# Mutations in a minibinder against a Methanocella oxidoreductase molybdopterin-binding domain-containing protein

Target sequence: MLRKLPALDVEGPPLSDPRQWQLKVDGMVERPRAYSIQELRELEPAEATMPFVCVEGWDMWVKWKGVKLRRILDDVKPLPGACWLTFYAYSEYTDSLFIDDARDERTMLVYGYEDGDLPAENGGPLRLVVPFKLAYKSVKWLQRISFTDAEELGYWETRGYPPEAGIPEETKMKYSIR

Starting binder, 65 residues: MTKEEFLKESVRLGKEAQRYFKQGNHEKTDETAAQMAAVFQRYIAEGNDDLTDEDKYLLQAYSIN

The site combined a strand surface around target Trp58 and Met60, a polar patch of Asn122, Arg127 and Lys140, and an aromatic region of Tyr93, Tyr155 and Trp156. The binder's third helix and C-terminal tail lay across these, flanked by its first two helices.

All structures and binding effects described here were predicted, and none was measured. Each step was compared with the reference, the best design up to that point. Mutated residues belong to the binder, and their contact partners to the target.

## The polar patch and the strand edge

Step 1 put threonine in place of Ala61, a third-helix residue that rested on target Glu121 and hydrogen-bonded through its backbone to Lys140. Computed binding went down. Threonine still touched Glu121, but the Lys140 bond disappeared, as did one from binder Tyr57 to target Asn122. A branched side chain may have shifted the helix away from these partners.

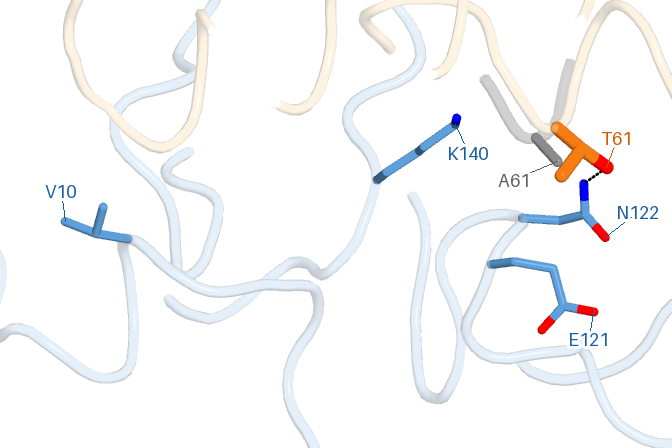
Threonine in place of Ala61 near target Glu121, Asn122 and Lys140, with the old side chain gray, the new one orange and target residues blue. Only one of the repeated predictions is pictured each time, with dashes for its possible hydrogen bonds; the text counts only contacts that most of the models share.

Step 2 tried leucine in place of Phe40, which lay against target Glu56, Gly57 and Trp58 from the second helix. Computed binding was essentially unchanged, and the reference stayed. Leucine reached only Glu56, suggesting that the ring's wider contact was dispensable.

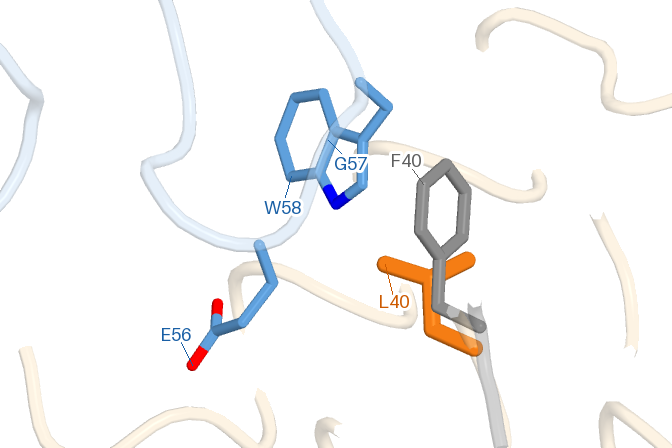
Leucine in place of Phe40 beside target Glu56, Gly57 and Trp58.

Step 3 combined asparagine in place of His26, valine in place of Leu58 and histidine in place of Gln60. His26 had touched target Tyr155 and Arg159, and Leu58 had touched Leu8. Gln60 had sat against Phe52 and Trp58 while hydrogen-bonding to the polar patch. Computed binding went down sharply. Histidine preserved the bonds at position 60, but Asn26 retained only a hydrogen bond to Tyr155, and Val58 had no lasting contact. The shorter side chains may have sacrificed useful packing, though no mutation was tested alone.

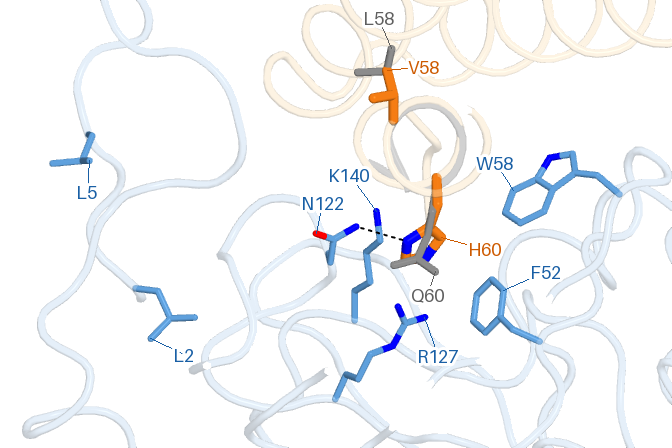
Histidine in place of Gln60 and valine in place of Leu58, with target Leu5, Phe52, Trp58, Asn122 and Arg127.

Step 4 introduced glutamate in place of Val11, which had no stable target contact, and tyrosine in place of Phe40, at the Glu56 to Trp58 edge. Computed binding went down steeply, and the binder could not be placed reliably. A charge at position 11 might have disturbed the binder's own fold, but no contacts were available to explain the result.

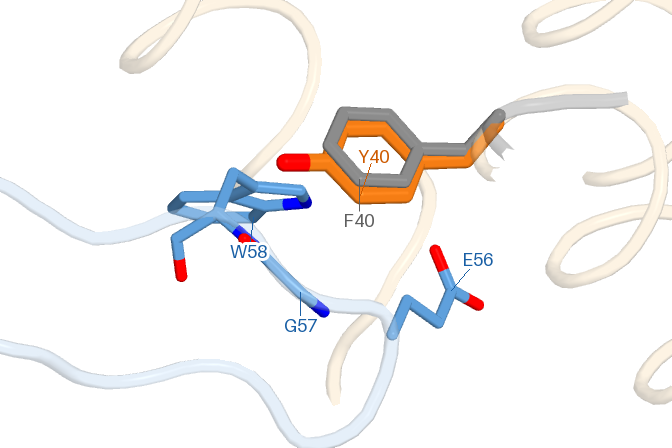
Tyrosine in place of Phe40, laid onto the earlier pose, beside target Glu56, Gly57 and Trp58.

## The surface around target Met60

Step 5 placed glutamine in place of Asp55, which made no regular target contact, and lysine in place of Tyr57. The tyrosine had nestled against target Met60, Val62 and Tyr113 and hydrogen-bonded to Glu114. Computed binding went down heavily, leaving the binding geometry uncertain. Lysine would be a poor match for this largely nonpolar surface, although Gln55 could also have contributed.

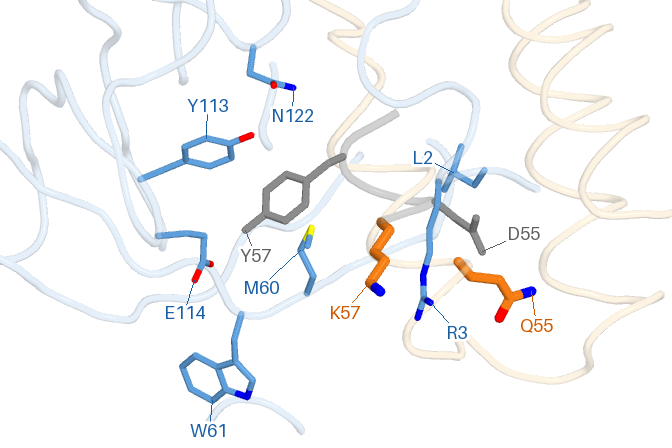
Lysine in place of Tyr57 and glutamine in place of Asp55, laid onto the earlier pose, near target Met60, Tyr113 and Glu114.

Step 6 used phenylalanine in place of Tyr57, removing just the hydroxyl from the ring that contacted target Met60, Val62, Tyr113 and Glu114. Computed binding went up, and this design became the reference. The Glu114 bond was gone, but the ring now also lay against Trp64 and Asn122, and binder Asp53 bonded to the backbone of target Trp61. Without a hydroxyl to satisfy, the ring probably settled more snugly into its hydrophobic surroundings.

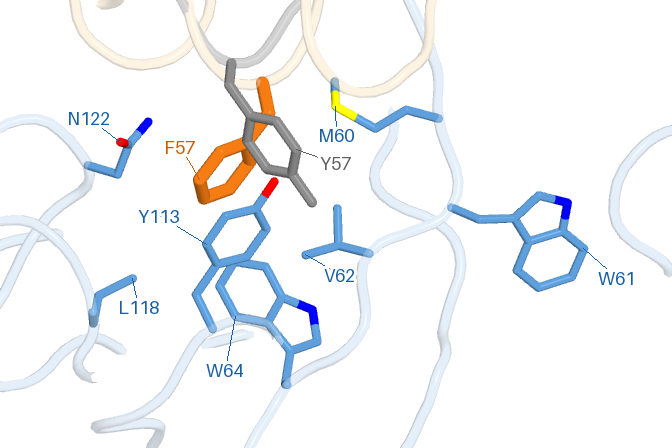
Phenylalanine in place of Tyr57 among target Met60, Val62, Trp64, Tyr113 and Asn122.

## The second helix and the tail

Step 7 brought lysine in place of His26, glutamate in place of Ala37 and tryptophan in place of Phe40. The old residues had contacted, respectively, target Tyr155 and Arg159, Glu56, and Gly57 and Trp58. Computed binding went down markedly, with no dependable placement of the binder. Charge repulsion was plausible, since lysine would approach Arg159 and glutamate would approach Glu56. The bulk of tryptophan was another possible cause.

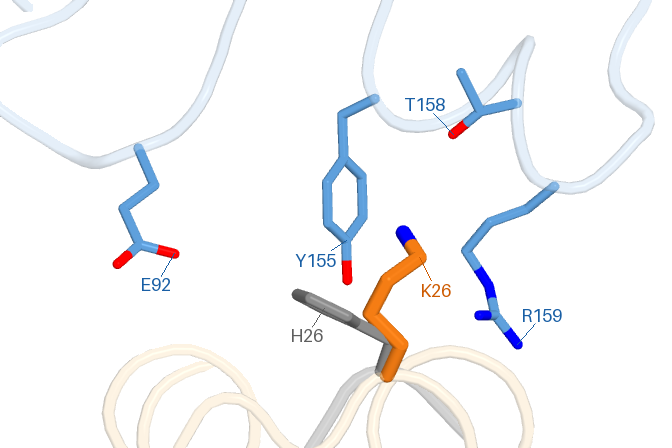
Lysine in place of His26, laid onto the earlier pose, near target Glu92, Tyr155 and Arg159.

Step 8 paired lysine in place of Phe40, next to target Gly57 and Trp58, with methionine in place of Asn65. This terminal asparagine had touched Tyr93 and Tyr136 and hydrogen-bonded to the backbones of Ala135, Ser138 and Lys140. Computed binding went down by a wide margin. Lys40 still touched Trp58 and found the Glu56 backbone, whereas Met65 packed against Tyr93, Ala135 and Tyr136 without any hydrogen bonds. Losing the amide that anchored the tail seemed the likelier cause.

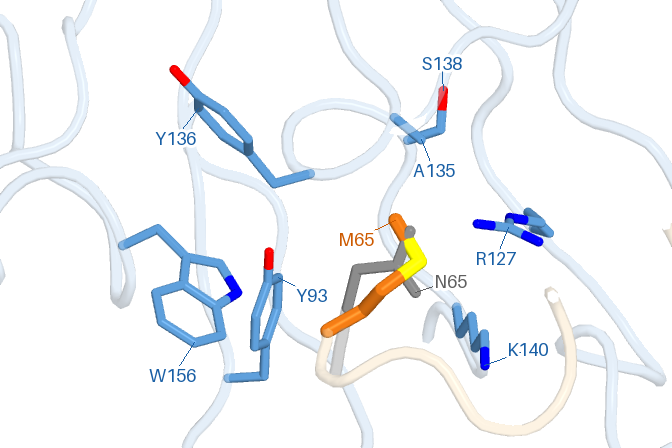
Methionine in place of Asn65 among target Tyr93, Ala135, Tyr136, Ser138 and Lys140.

Step 9 tested leucine in place of Phe40, glutamine in place of Asp55 and threonine in place of Ser63. Phe40 had rested on target Gly57 and Trp58, Asp55 had no consistent partner, and Ser63 had bonded to Glu56 and Lys140. Computed binding went down greatly, and the predicted arrangement was unreliable. Leu40 had been tolerated earlier, while Gln55 also appeared in step 5. Asp55 may therefore have supported the binder's own structure, though this was never isolated.

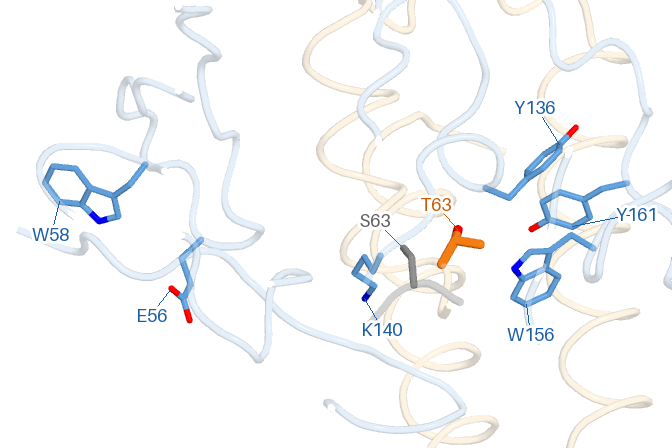
Threonine in place of Ser63 near target Glu56, Trp58 and Lys140.

Step 10 had tyrosine in place of Leu58, then touching target Leu5, and arginine in place of Ile64. The isoleucine had lain among Tyr93, Tyr155 and Trp156, with a backbone hydrogen bond to Trp156. Computed binding went down substantially. Tyr58 found no steady partner. Arg64 formed a salt bridge with Glu56 and a bond to Tyr161 but left Tyr93 and Tyr155, and binder Ser63 lost its hydrogen bonds to the target. The new charge pair apparently could not make up for a displaced tail and lost nonpolar packing.

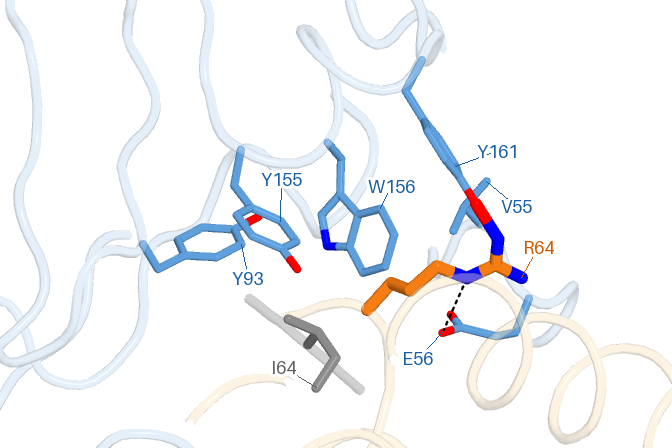
Arginine in place of Ile64 with target Glu56, Tyr93, Tyr155, Trp156 and Tyr161.

## The central strand and the first helix

Step 11 put histidine in place of Lys56, which lay over target Trp58 and Met60, bonded to the Asp59 backbone and sat near the like-charged Lys174. Computed binding went down sharply. Histidine kept the packing and relieved the charge proximity, but missed Asp59. That lost bond may have mattered, although it hardly explained so large a drop.

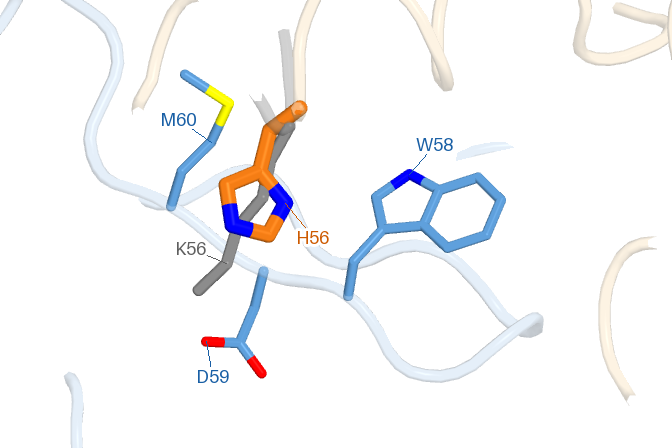
Histidine in place of Lys56 beside target Trp58, Asp59 and Met60.

Step 12 combined glycine in place of Lys22, asparagine in place of Asp30 and glutamine in place of Asn65. Lys22 had touched target Glu11, Asp30 had touched Trp156 and Arg159, and Asn65 had bonded to the Ala135, Ser138 and Lys140 backbones. Computed binding went down a long way. Gly22 only grazed the target, Asn30 lost Arg159, and Gln65 made none of the former hydrogen bonds. Even a slightly longer amide seemed unsuited to the tail's site, though glycine could also have weakened the first helix.

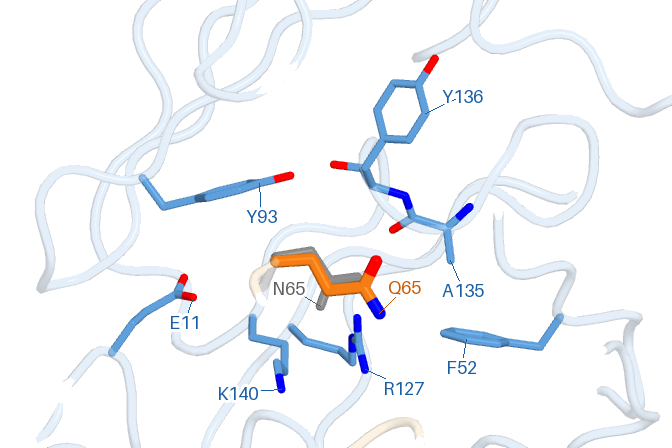
Glutamine in place of Asn65 near target Tyr93, Ala135, Tyr136 and Lys140.

Step 13 introduced proline in place of Gln18, methionine in place of Phe21 and tyrosine in place of Phe57. Gln18 had brushed target Val10 and Glu11, Phe21 had covered Ser91, Glu92, Tyr93 and Tyr155, and Phe57 had occupied the surface by Met60 and Trp64. Computed binding went down considerably. Pro18 scarcely reached Glu11, Met21 kept only the tyrosines, and Tyr57 regained Glu114 while losing Trp64 and Asn122. Undoing step 6 probably added to the cost of a smaller contact at 21 and a proline within a helix.

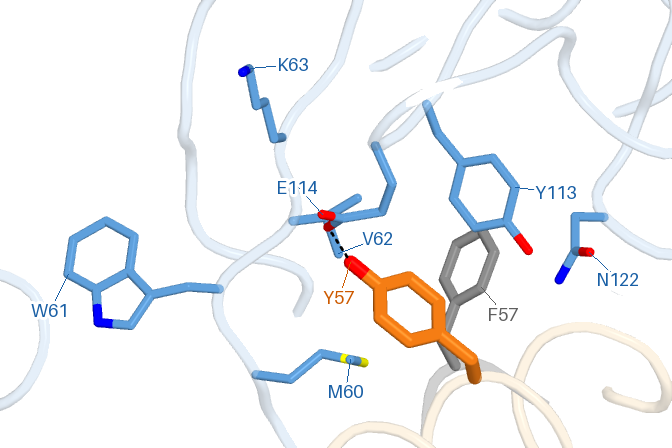
Tyrosine in place of Phe57 near target Met60, Val62, Tyr113 and Glu114.

Step 14 paired phenylalanine in place of Lys22, which touched target Glu11, with histidine in place of Lys56, which contacted Trp58, Asp59 and Met60. Computed binding went up, and both mutations entered the reference. Phe22 spread over Gly12, Pro13, Tyr90, Ser91 and Trp141, and His56 this time held the Asp59 backbone bond. Because His56 alone had been unfavorable, the comparison with step 11 pointed to Phe22, probably through its ring covering the nonpolar proline and tryptophan.

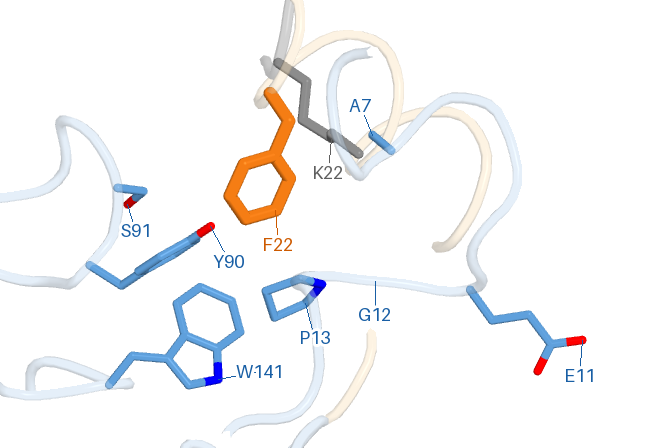
Phenylalanine in place of Lys22 against target Gly12, Pro13, Tyr90, Ser91 and Trp141.

## The margins by target Trp58 and Trp141

Step 15 tried tyrosine in place of Phe40, which rested on target Gly57 and Trp58. Computed binding held about level, so the reference was retained. Tyrosine kept that packing and added a hydrogen bond to the Gly57 backbone, perhaps merely replacing one to water. This tolerance made Glu11 the stronger suspect in step 4, although the backgrounds differed.

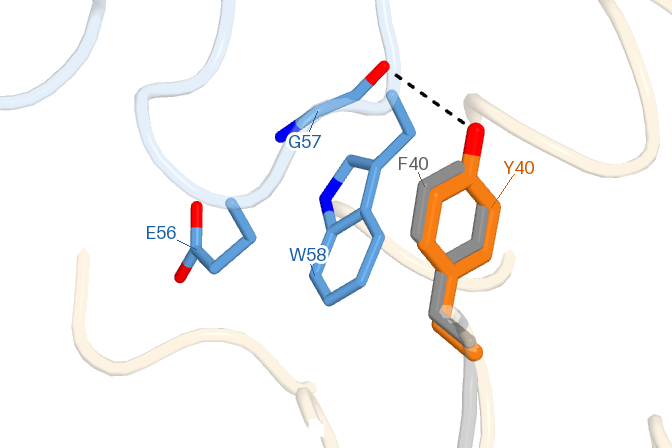
Tyrosine in place of Phe40 beside target Glu56, Gly57 and Trp58.

Step 16 placed tyrosine in place of Gln18, lysine in place of Met36 and threonine in place of Ser63. Gln18 had skimmed target Gly12, Lys140 and Trp141, Met36 had touched Trp58, and Ser63 had bonded to Trp58 and Lys140. Computed binding went up, and all three mutations were carried forward. Tyr18 lay on Trp141 and bonded to Lys140, Lys36 formed a salt bridge with Glu56, and Thr63 retained only the backbone bond to Lys140. The added ring and charge pair were both plausible contributors, but their shares could not be separated.

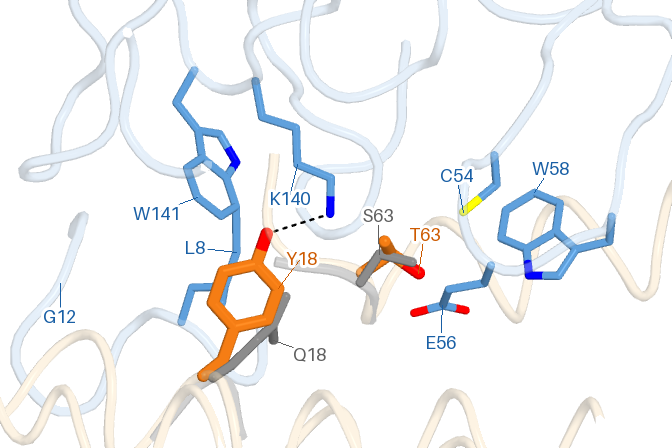
Threonine in place of Ser63 and tyrosine in place of Gln18, with target Glu56, Trp58, Lys140 and Trp141.

## The interface as a whole

The design from step 16 was the best overall, with a confidently modelled interface and computed binding far above the start. It carried Tyr18, Phe22, Lys36, His56, Phe57 and Thr63.

Final binder: MTKEEFLKESVRLGKEAYRYFFQGNHEKTDETAAQKAAVFQRYIAEGNDDLTDEDHFLLQAYTIN

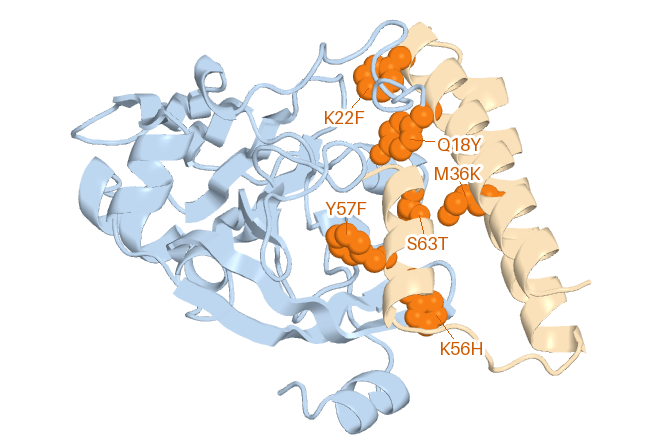
The final complex, with the target pale blue, the binder pale orange and side chains that differ from the start as orange spheres.

The predictions favored aromatic rings on the target's nonpolar patches. The clearest cases were phenylalanine at binder position 57, against target Met60, Val62 and Trp64, and at 22, against Pro13 and Trp141. The best design also kept Phe21 by target Tyr93 and Tyr155, and Ile64 by Trp156.

At the polar patch they favored a small Ala61 and the retention of Gln60 and Asn65, which supplied hydrogen bonds. Tyr18 and the charge pairs from binder Lys36 to target Glu56 and binder Asp30 to target Arg159 were supported only in combination. Position 40 accepted phenylalanine, leucine or tyrosine, while His56 was favorable only alongside Phe22.

The predictions argued against branching at 61 and a hydroxyl at 57. Less directly, they disfavored positive charge at 57 or 64, longer side chains at 65, proline or glycine in the first helix, and replacing Val11 or Asp55 merely because they did not touch the target.